# Substitutions in a minibinder against O-acetyl-ADP-ribose deacetylase

The binder covers a surface of O-acetyl-ADP-ribose deacetylase built largely from loops, where glycines and serines lie among hydrophobic side chains, lysines and arginines. Every structure and binding outcome described here comes from computation rather than experiment.

Target sequence: MAREVARRLPRIKLALNASFPLRYALGMTKPSQQIIEVVTGNIVECDVDAIVNAANSSLLGGGGVDGAIHKAAGPDLVHECRLLGGCKTGQAKITSGYRLKARHIIHTVGPVWQGGDKGERELLAACHEKSLQLAQQHGLRSIAFPAISTGRFKFPLSEAARVAVETVRQFIRDNPVALDRVLFIGFDEATSQHFREAVWSAGQG

Starting binder, 77 residues: DPLLDKLIENSKEWDEQDLASAAIEYIDFQKMLATGKNESGDTPDDISDDAGMFKSLMKNPLFRKLYDELYDVKMAE

Computed backbone of the complex, before any changes:
Amino acid sequence: MAREVARRLPRIKLALNASFPLRYALGMTKPSQQIIEVVTGNIVECDVDAIVNAANSSLLGGGGVDGAIHKAAGPDLVHECRLLGGCKTGQAKITSGYRLKARHIIHTVGPVWQGGDKGERELLAACHEKSLQLAQQHGLRSIAFPAISTGRFKFPLSEAARVAVETVRQFIRDNPVALDRVLFIGFDEATSQHFREAVWSAGQG
Amino acid sequence: DPLLDKLIENSKEWDEQDLASAAIEYIDFQKMLATGKNESGDTPDDISDDAGMFKSLMKNPLFRKLYDELYDVKMAE
């Protein structure tokens, strides 16, 4: 594969200079542990292809991560969001990143916690699945997730982290060449520790 | 506002989860109007266009019920 491409492109295509797209053509994959990272910080500062916004069904902005993303992206974001017509719980929609370092924002609506017996875990998993599917459909290879539903929506943080990590790991197993990086961003170290624990637990299986 | 008409029409198919997430954000919006600041302490930006959406949702009996229940909990905090 690499040698064949190199023969077709004279001196510019030296196999030793193979780009990331060529490594994909060779079927090179990474274990999920090498793709998944946990970082404490502000998701609006992430230099990734897409950041995920923990939105509400209106997509018109809100508090927490949603408010921080709208503020950093600038006022054009809400204008695009109005064109989307809202988003149901467990679904996701994509916009431009505007003033962010990220090229896109994936808006997903996590469940409001009602005790855990109303399908909340499945809805949260769907948020991660749909966001990853959108990233894949748009050729986006790096994505950053916040702790969806764990603020005002009250999803228990340790359970949310486990659902998120398990869902991402399953997506990577099912799509071994889709992604280069998945970041879980805790707004503080306590949040990040729950993500780290979930990553460690999933790696033991 | 024609952009909000699409959102209002789509909201007719929202279930309890969808309405609850919107209600939580509308409560935060009402707090911001009352204090002049959002949850982060910032002065609100252009919010007048979005008020029509939440006003329309208040006509939905399930949304109103969820809003009232969640508002009482948040005001007790």

Initially, binder helix 1 runs past target Arg82, Leu83 and Gly85, while helix 2 extends from target Lys88 and Thr89 across Val112 and Phe153 to Arg152. Substitutions are all in the binder. Each variant is compared with the parent sequence, the best design up to that point.

1. L7E scores far below the parent sequence. In helix 1, binder Leu7 rests against target Ser58 and Gly85, whereas the glutamate variant cannot be placed reliably on the target. The cost of partly burying a charge in place of a hydrocarbon is a plausible cause.

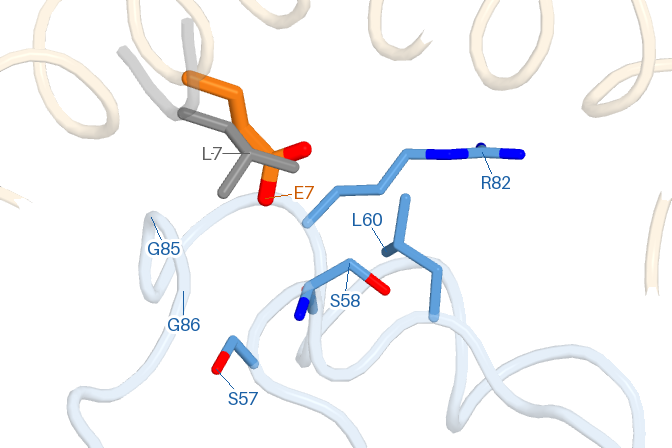
L7E near target Ser58, Leu60, Arg82 and Gly85, with the old side chain gray, the new one orange and target residues blue. Dashes in these pictures mark polar contacts in a single prediction; the discussion ignores those that don't recur across predictions.

2. E13Y ranks far worse. Binder Glu13, at the end of helix 1, hydrogen-bonds to target Lys88 through its own backbone, and tyrosine preserves that bond. Elsewhere, binder Gln17 loses contact with target Leu123, while contacts form with target Arg82 and Arg152. These changes do not explain so large a drop.

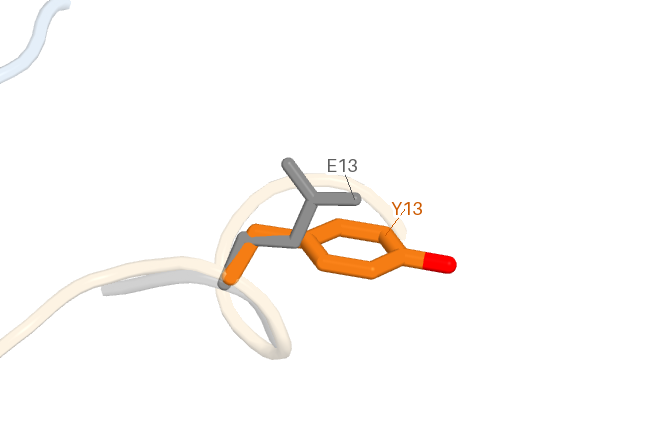
E13Y, with no target residue near enough to be drawn.

3. D18Y/F54S falls far below the parent sequence. Binder Asp18, in helix 2, forms a salt bridge with target Lys88 and hydrogen bonds with target Thr89 and Ser57; binder Phe54, in helix 3, has no consistent target contact. The variant gives no dependable pose. Disruption of the aspartate's network is a likely cause, although an effect of Ser54 on the binder's fold cannot be excluded.

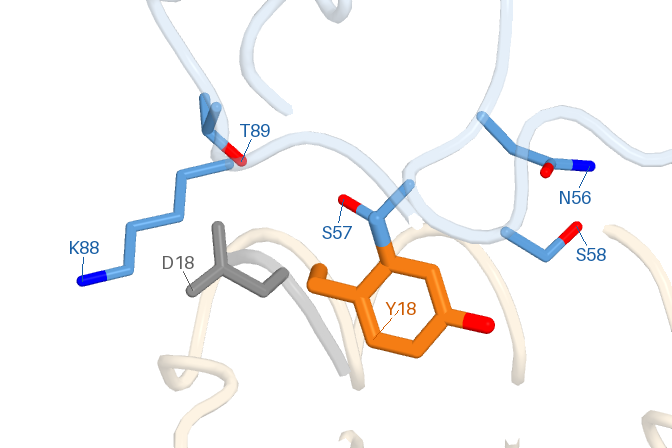
D18Y among target Asn56, Ser57, Ser58, Lys88 and Thr89.

4. D49F scores far above the parent sequence and replaces it. Binder Asp49, in helix 3, only grazes target Arg82, and the phenylalanine has no persistent target contact in this model. Binder Glu25 gains a salt bridge with target Arg152, and binder Asp18 now engages target Ser57 through its side chain instead of its backbone. The benefit may come from how the binder settles overall, since contacts at position 49 do not account for it here.

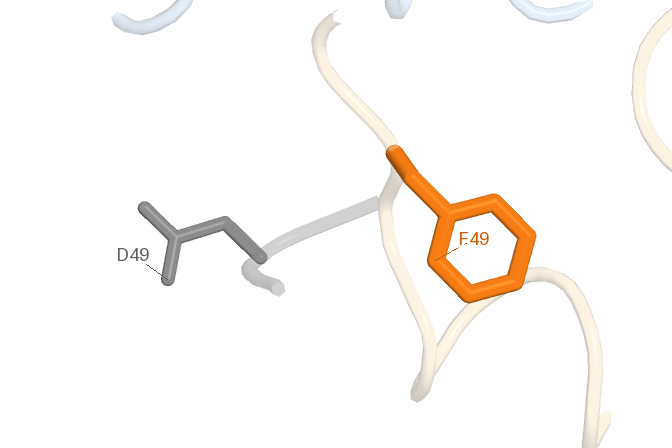
D49F, with the old binder superimposed on the new pose and no target residue near enough to be drawn.

5. L7N ranks worse than the new parent sequence. Binder Leu7 now lies against target Ser58, Leu60 and Gly85. Asparagine retains only the last of these and adds a hydrogen bond to the backbone of target Arg82, a residue that binder Leu3 ceases to touch. The polar bond apparently fails to repay the lost packing.

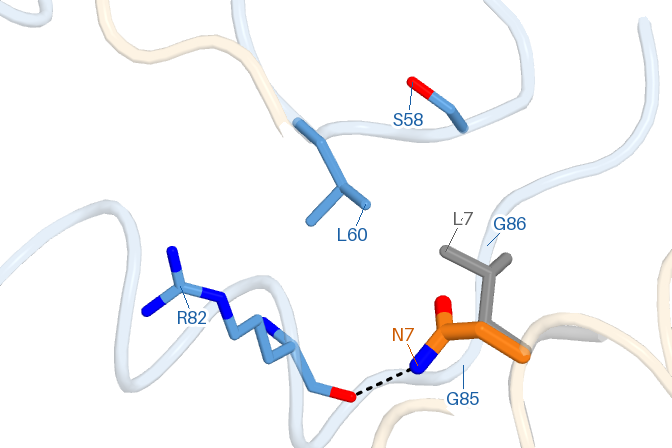
L7N beside target Ser58, Leu60, Arg82 and Gly85.

6. S21G scores level with the parent sequence, which is retained. In helix 2, binder Ser21 hydrogen-bonds to target Ser57 and touches target Asn56 and Phe153. Glycine gives up the bonds and keeps only marginal contact, suggesting that the hydroxyl contributes little on balance.

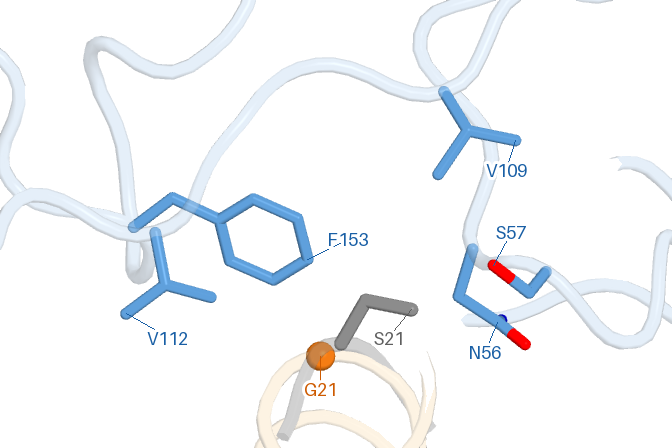
S21G near target Asn56, Ser57, Val112 and Phe153.

7. With L3A/L7R, the design ranks worse. Shortening binder Leu3 nearly removes its contact with target Arg82. Binder Arg7 still reaches target Leu60 and Gly85 and bonds to the Arg82 backbone, but loses target Ser58 and brings a positive charge close to Arg82. Repulsion, reduced packing or both may be responsible.

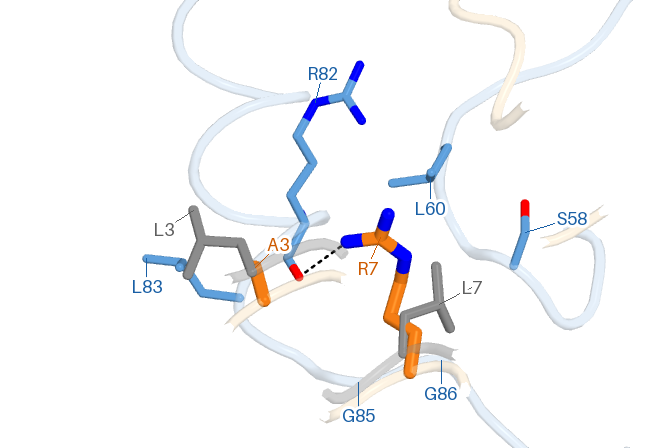
L3A/L7R with target Ser58, Leu60, Arg82, Leu83 and Gly85.

8. D15E/D50K ranks better, and both substitutions join D49F in the parent sequence. Binder loop residue 15 only brushes target Lys88 in either form. In helix 3, Lys50 keeps the contact that Asp50 makes with target Leu60 but forfeits its salt bridge to target Arg82. The pose shifts: binder Glu25 gains a hydrogen bond to target Ser58, the backbone of binder Asp18 regains one to target Ser57, and binder Leu7 leaves target Ser58 and Leu60. The new seating may underlie the gain, which cannot be assigned to either substitution alone.

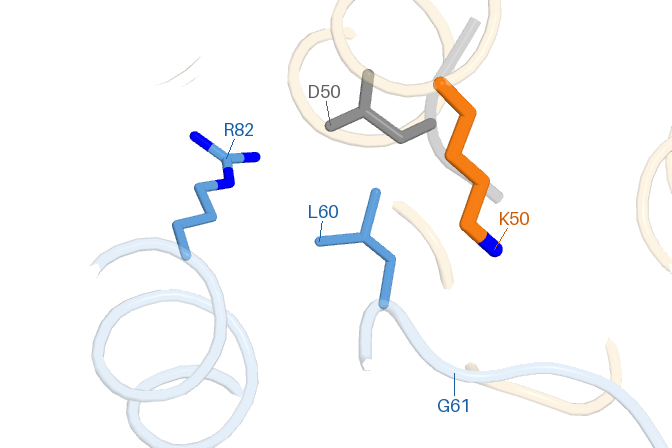
D50K beside target Leu60, Gly61 and Arg82.

9. I24P/G41P scores below the parent sequence. Binder Ile24 covers the hydrophobic target pair Val112 and Phe153, whereas proline meets target Arg152 instead. Binder loop residue 41 stays at the fringe, near target Lys71. Lost hydrophobic contact and a proline within helix 2 are reasonable explanations, though the loop substitution may also contribute.

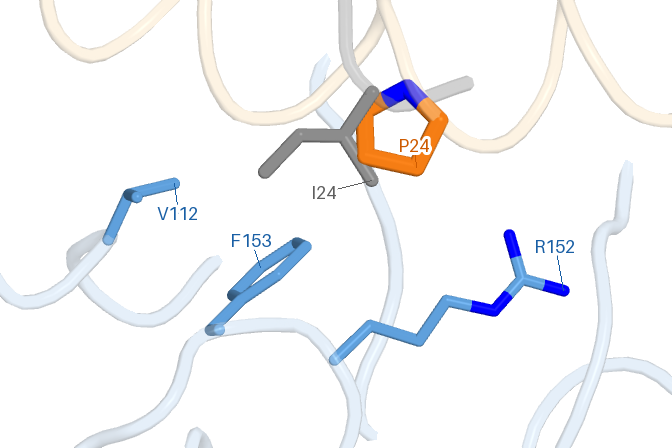
I24P with target Val112, Arg152 and Phe153.

10. L3Y/E25S leaves the ranking essentially unchanged and is not carried forward. Binder Tyr3 lies against target Arg82 and Leu83 as leucine does. Binder Ser25 keeps the contact with target Asn56 but lacks glutamate's hydrogen bond to target Ser58, which appears dispensable in this combination.

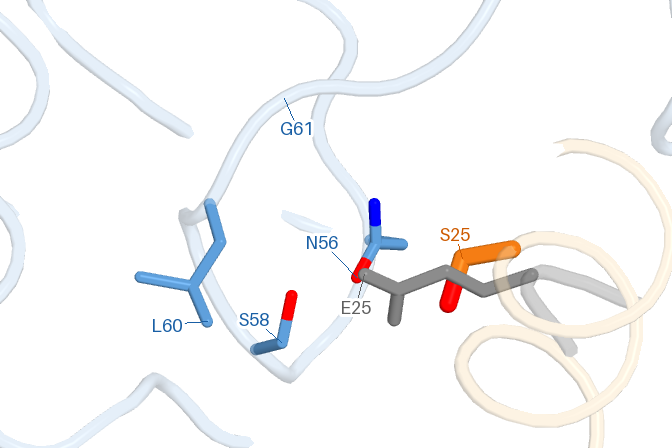
E25S near target Asn56, Ser58, Leu60 and Gly61.

11. D28E/N38D scores about the same as the parent sequence, which stands. The longer acid at binder position 28 preserves the salt bridge from helix 2 to target Arg152 and adds packing against it. Binder loop residue 38 loses its backbone hydrogen bond to target Lys71, and binder Glu77 loses its bridge to Arg152. These effects may be small or may cancel.

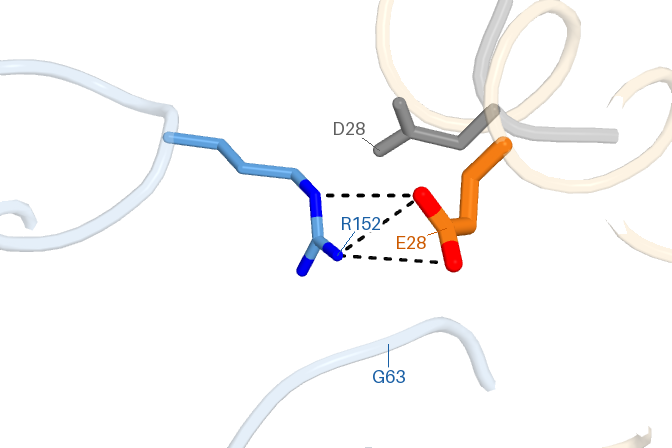
D28E beside target Gly63 and Arg152.

12. D18W ranks far worse. Tryptophan cannot reproduce the charge pairing of binder Asp18 with target Lys88 or its side-chain bonds to target Thr89, and no reliable complex is predicted. This single substitution shows that position 18 is sensitive on its own, whether to added bulk or to loss of the carboxylate.

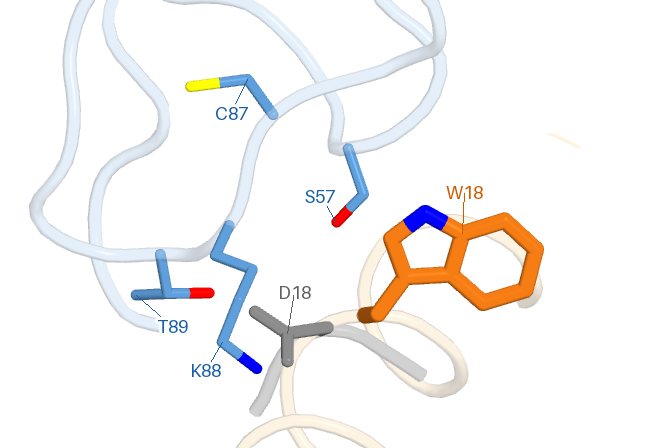
D18W superimposed on the parent pose, with target Ser57, Cys87, Lys88 and Thr89.

13. K6M makes no appreciable difference to the ranking and is not kept. In helix 1, binder Lys6 hydrogen-bonds to the backbone of target Leu83, while methionine rests against the same residue. Polar and nonpolar contacts seem interchangeable here.

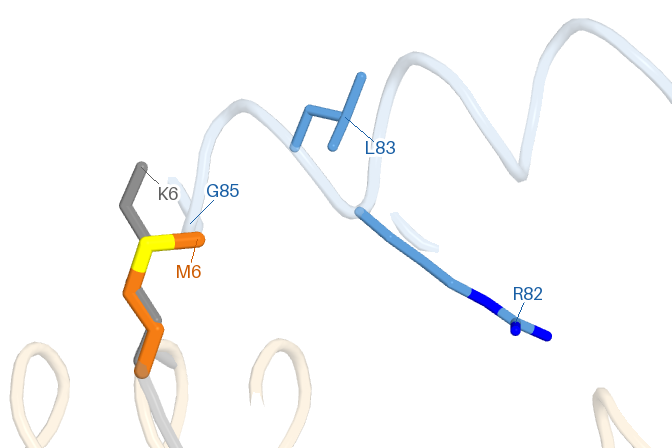
K6M near target Arg82, Leu83 and Gly85.

14. D18N/N38H scores far below the parent sequence. The variant has no well-defined placement, leaving unsupported both the network of binder Asp18 and the backbone bond from binder Asn38 to target Lys71. Asparagine is about the size of aspartate but neutral, so a need for the carboxylate would fit all three variants at position 18. However, the effect of His38 is not isolated.

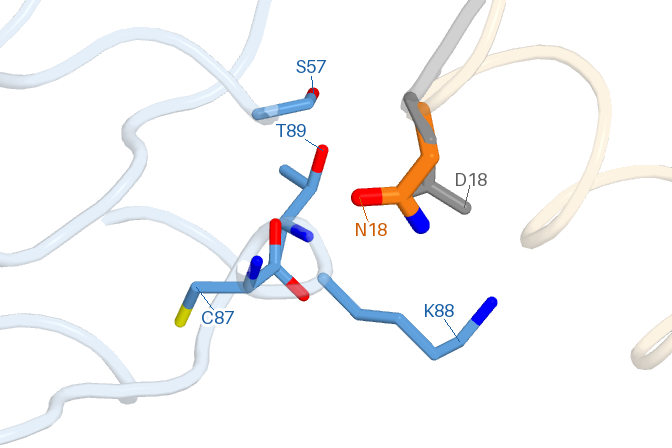
D18N superimposed on the parent pose, with target Ser57, Cys87, Lys88 and Thr89.

15. E77D ranks alongside the parent sequence without replacing it. The binder's terminal glutamate forms salt bridges with target Arg152 and Lys154, and the shorter aspartate holds neither. Ion pairs at a presumably mobile chain end may be worth little.

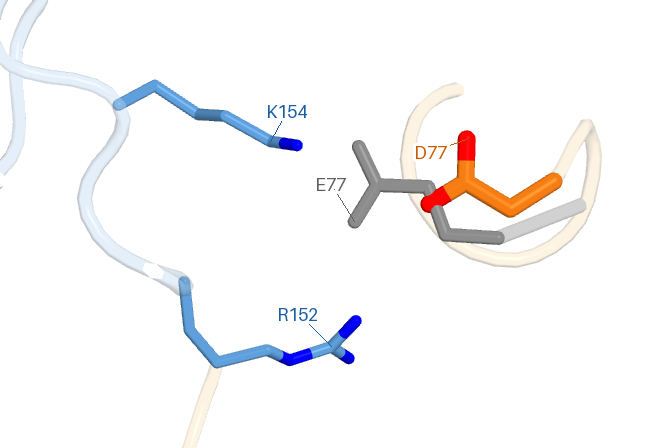
E77D with target Arg152 and Lys154.

16. For E25N/N38Q, the result is a near tie, and the parent sequence is retained. Binder Asn25 still touches target Asn56 and hydrogen-bonds to the backbone of target Gly61 instead of to Ser58. Binder Gln38 has no lasting target contact. This second tolerated loss of the bond to target Lys71 points toward D18N as the likelier cause of the drop in variant 14.

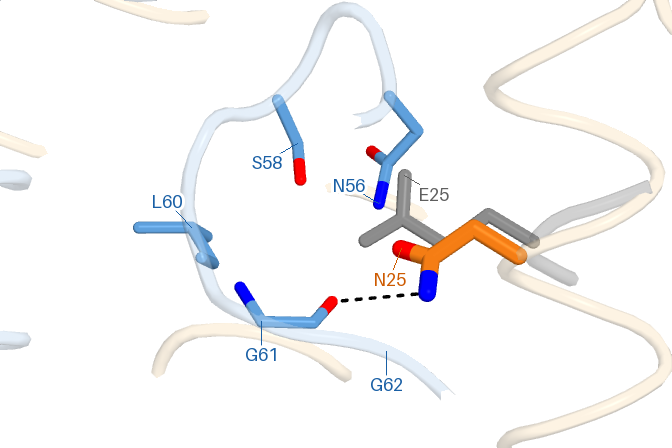
E25N among target Asn56, Ser58, Leu60, Gly61 and Gly62.

17. L3Q/K74W scores on a par with the parent sequence and is not adopted. Binder Gln3 maintains contact with target Arg82 and Leu83. In helix 4, replacing Lys74 with tryptophan removes a like charge near target Arg152 and Lys154, gives packing against both, and preserves the bond to the Arg152 backbone. The contacts do not explain why this seemingly favorable exchange brings no gain.

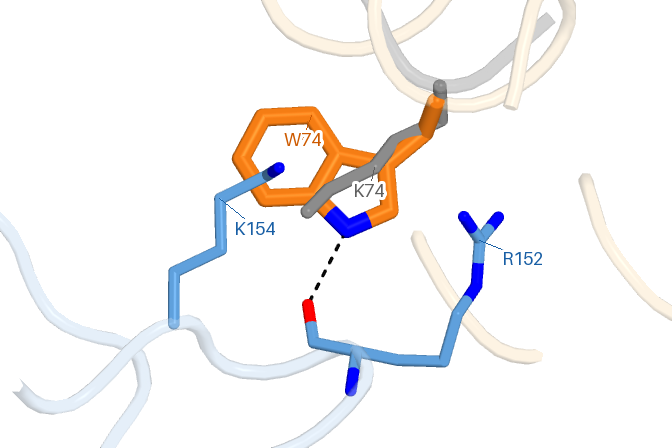
K74W beside target Arg152 and Lys154.

The best design overall is variant 8, which carries D15E/D49F/D50K, ranks far better than the starting binder and has a confidently predicted interface.

Final sequence: DPLLDKLIENSKEWEEQDLASAAIEYIDFQKMLATGKNESGDTPDDISFKAGMFKSLMKNPLFRKLYDELYDVKMAE

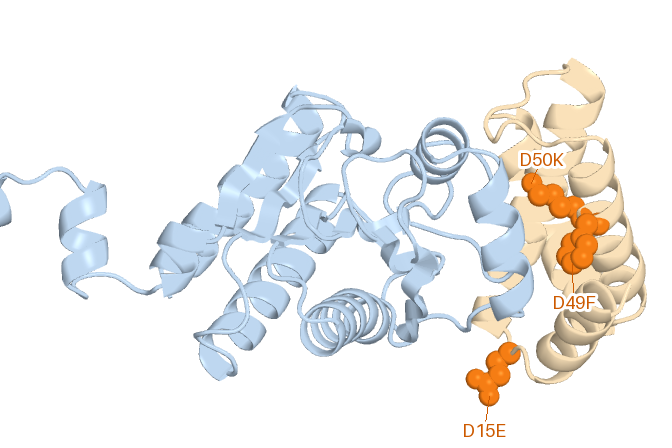
The final complex, with the target pale blue, the binder pale orange and the side chains of D15E/D49F/D50K as orange spheres.

Against this target, the predictions favor a charged anchor supported by hydrophobic contacts. The anchor is binder Asp18, paired with target Lys88 and bonded to target Thr89. Leucine is preferred at binder position 7, against target Gly85, and isoleucine at 24 appears suited to target Val112 and Phe153, although that evidence comes from a double substitution. Phenylalanine at 49 gives the largest gain and, in the final model, lies against target Leu60 and Arg82. Binder Glu15 and Lys50 are favored as a pair.

The predictions disfavor aromatic or neutral replacements for Asp18, polar or charged side chains at 7, tyrosine at 13, and the paired prolines at 24 and 41. Binder positions 3, 6, 21, 25, 28, 74 and 77 each accept an alternative with little change in predicted binding, so a modelled hydrogen bond or salt bridge is not by itself evidence that a position carries the interface.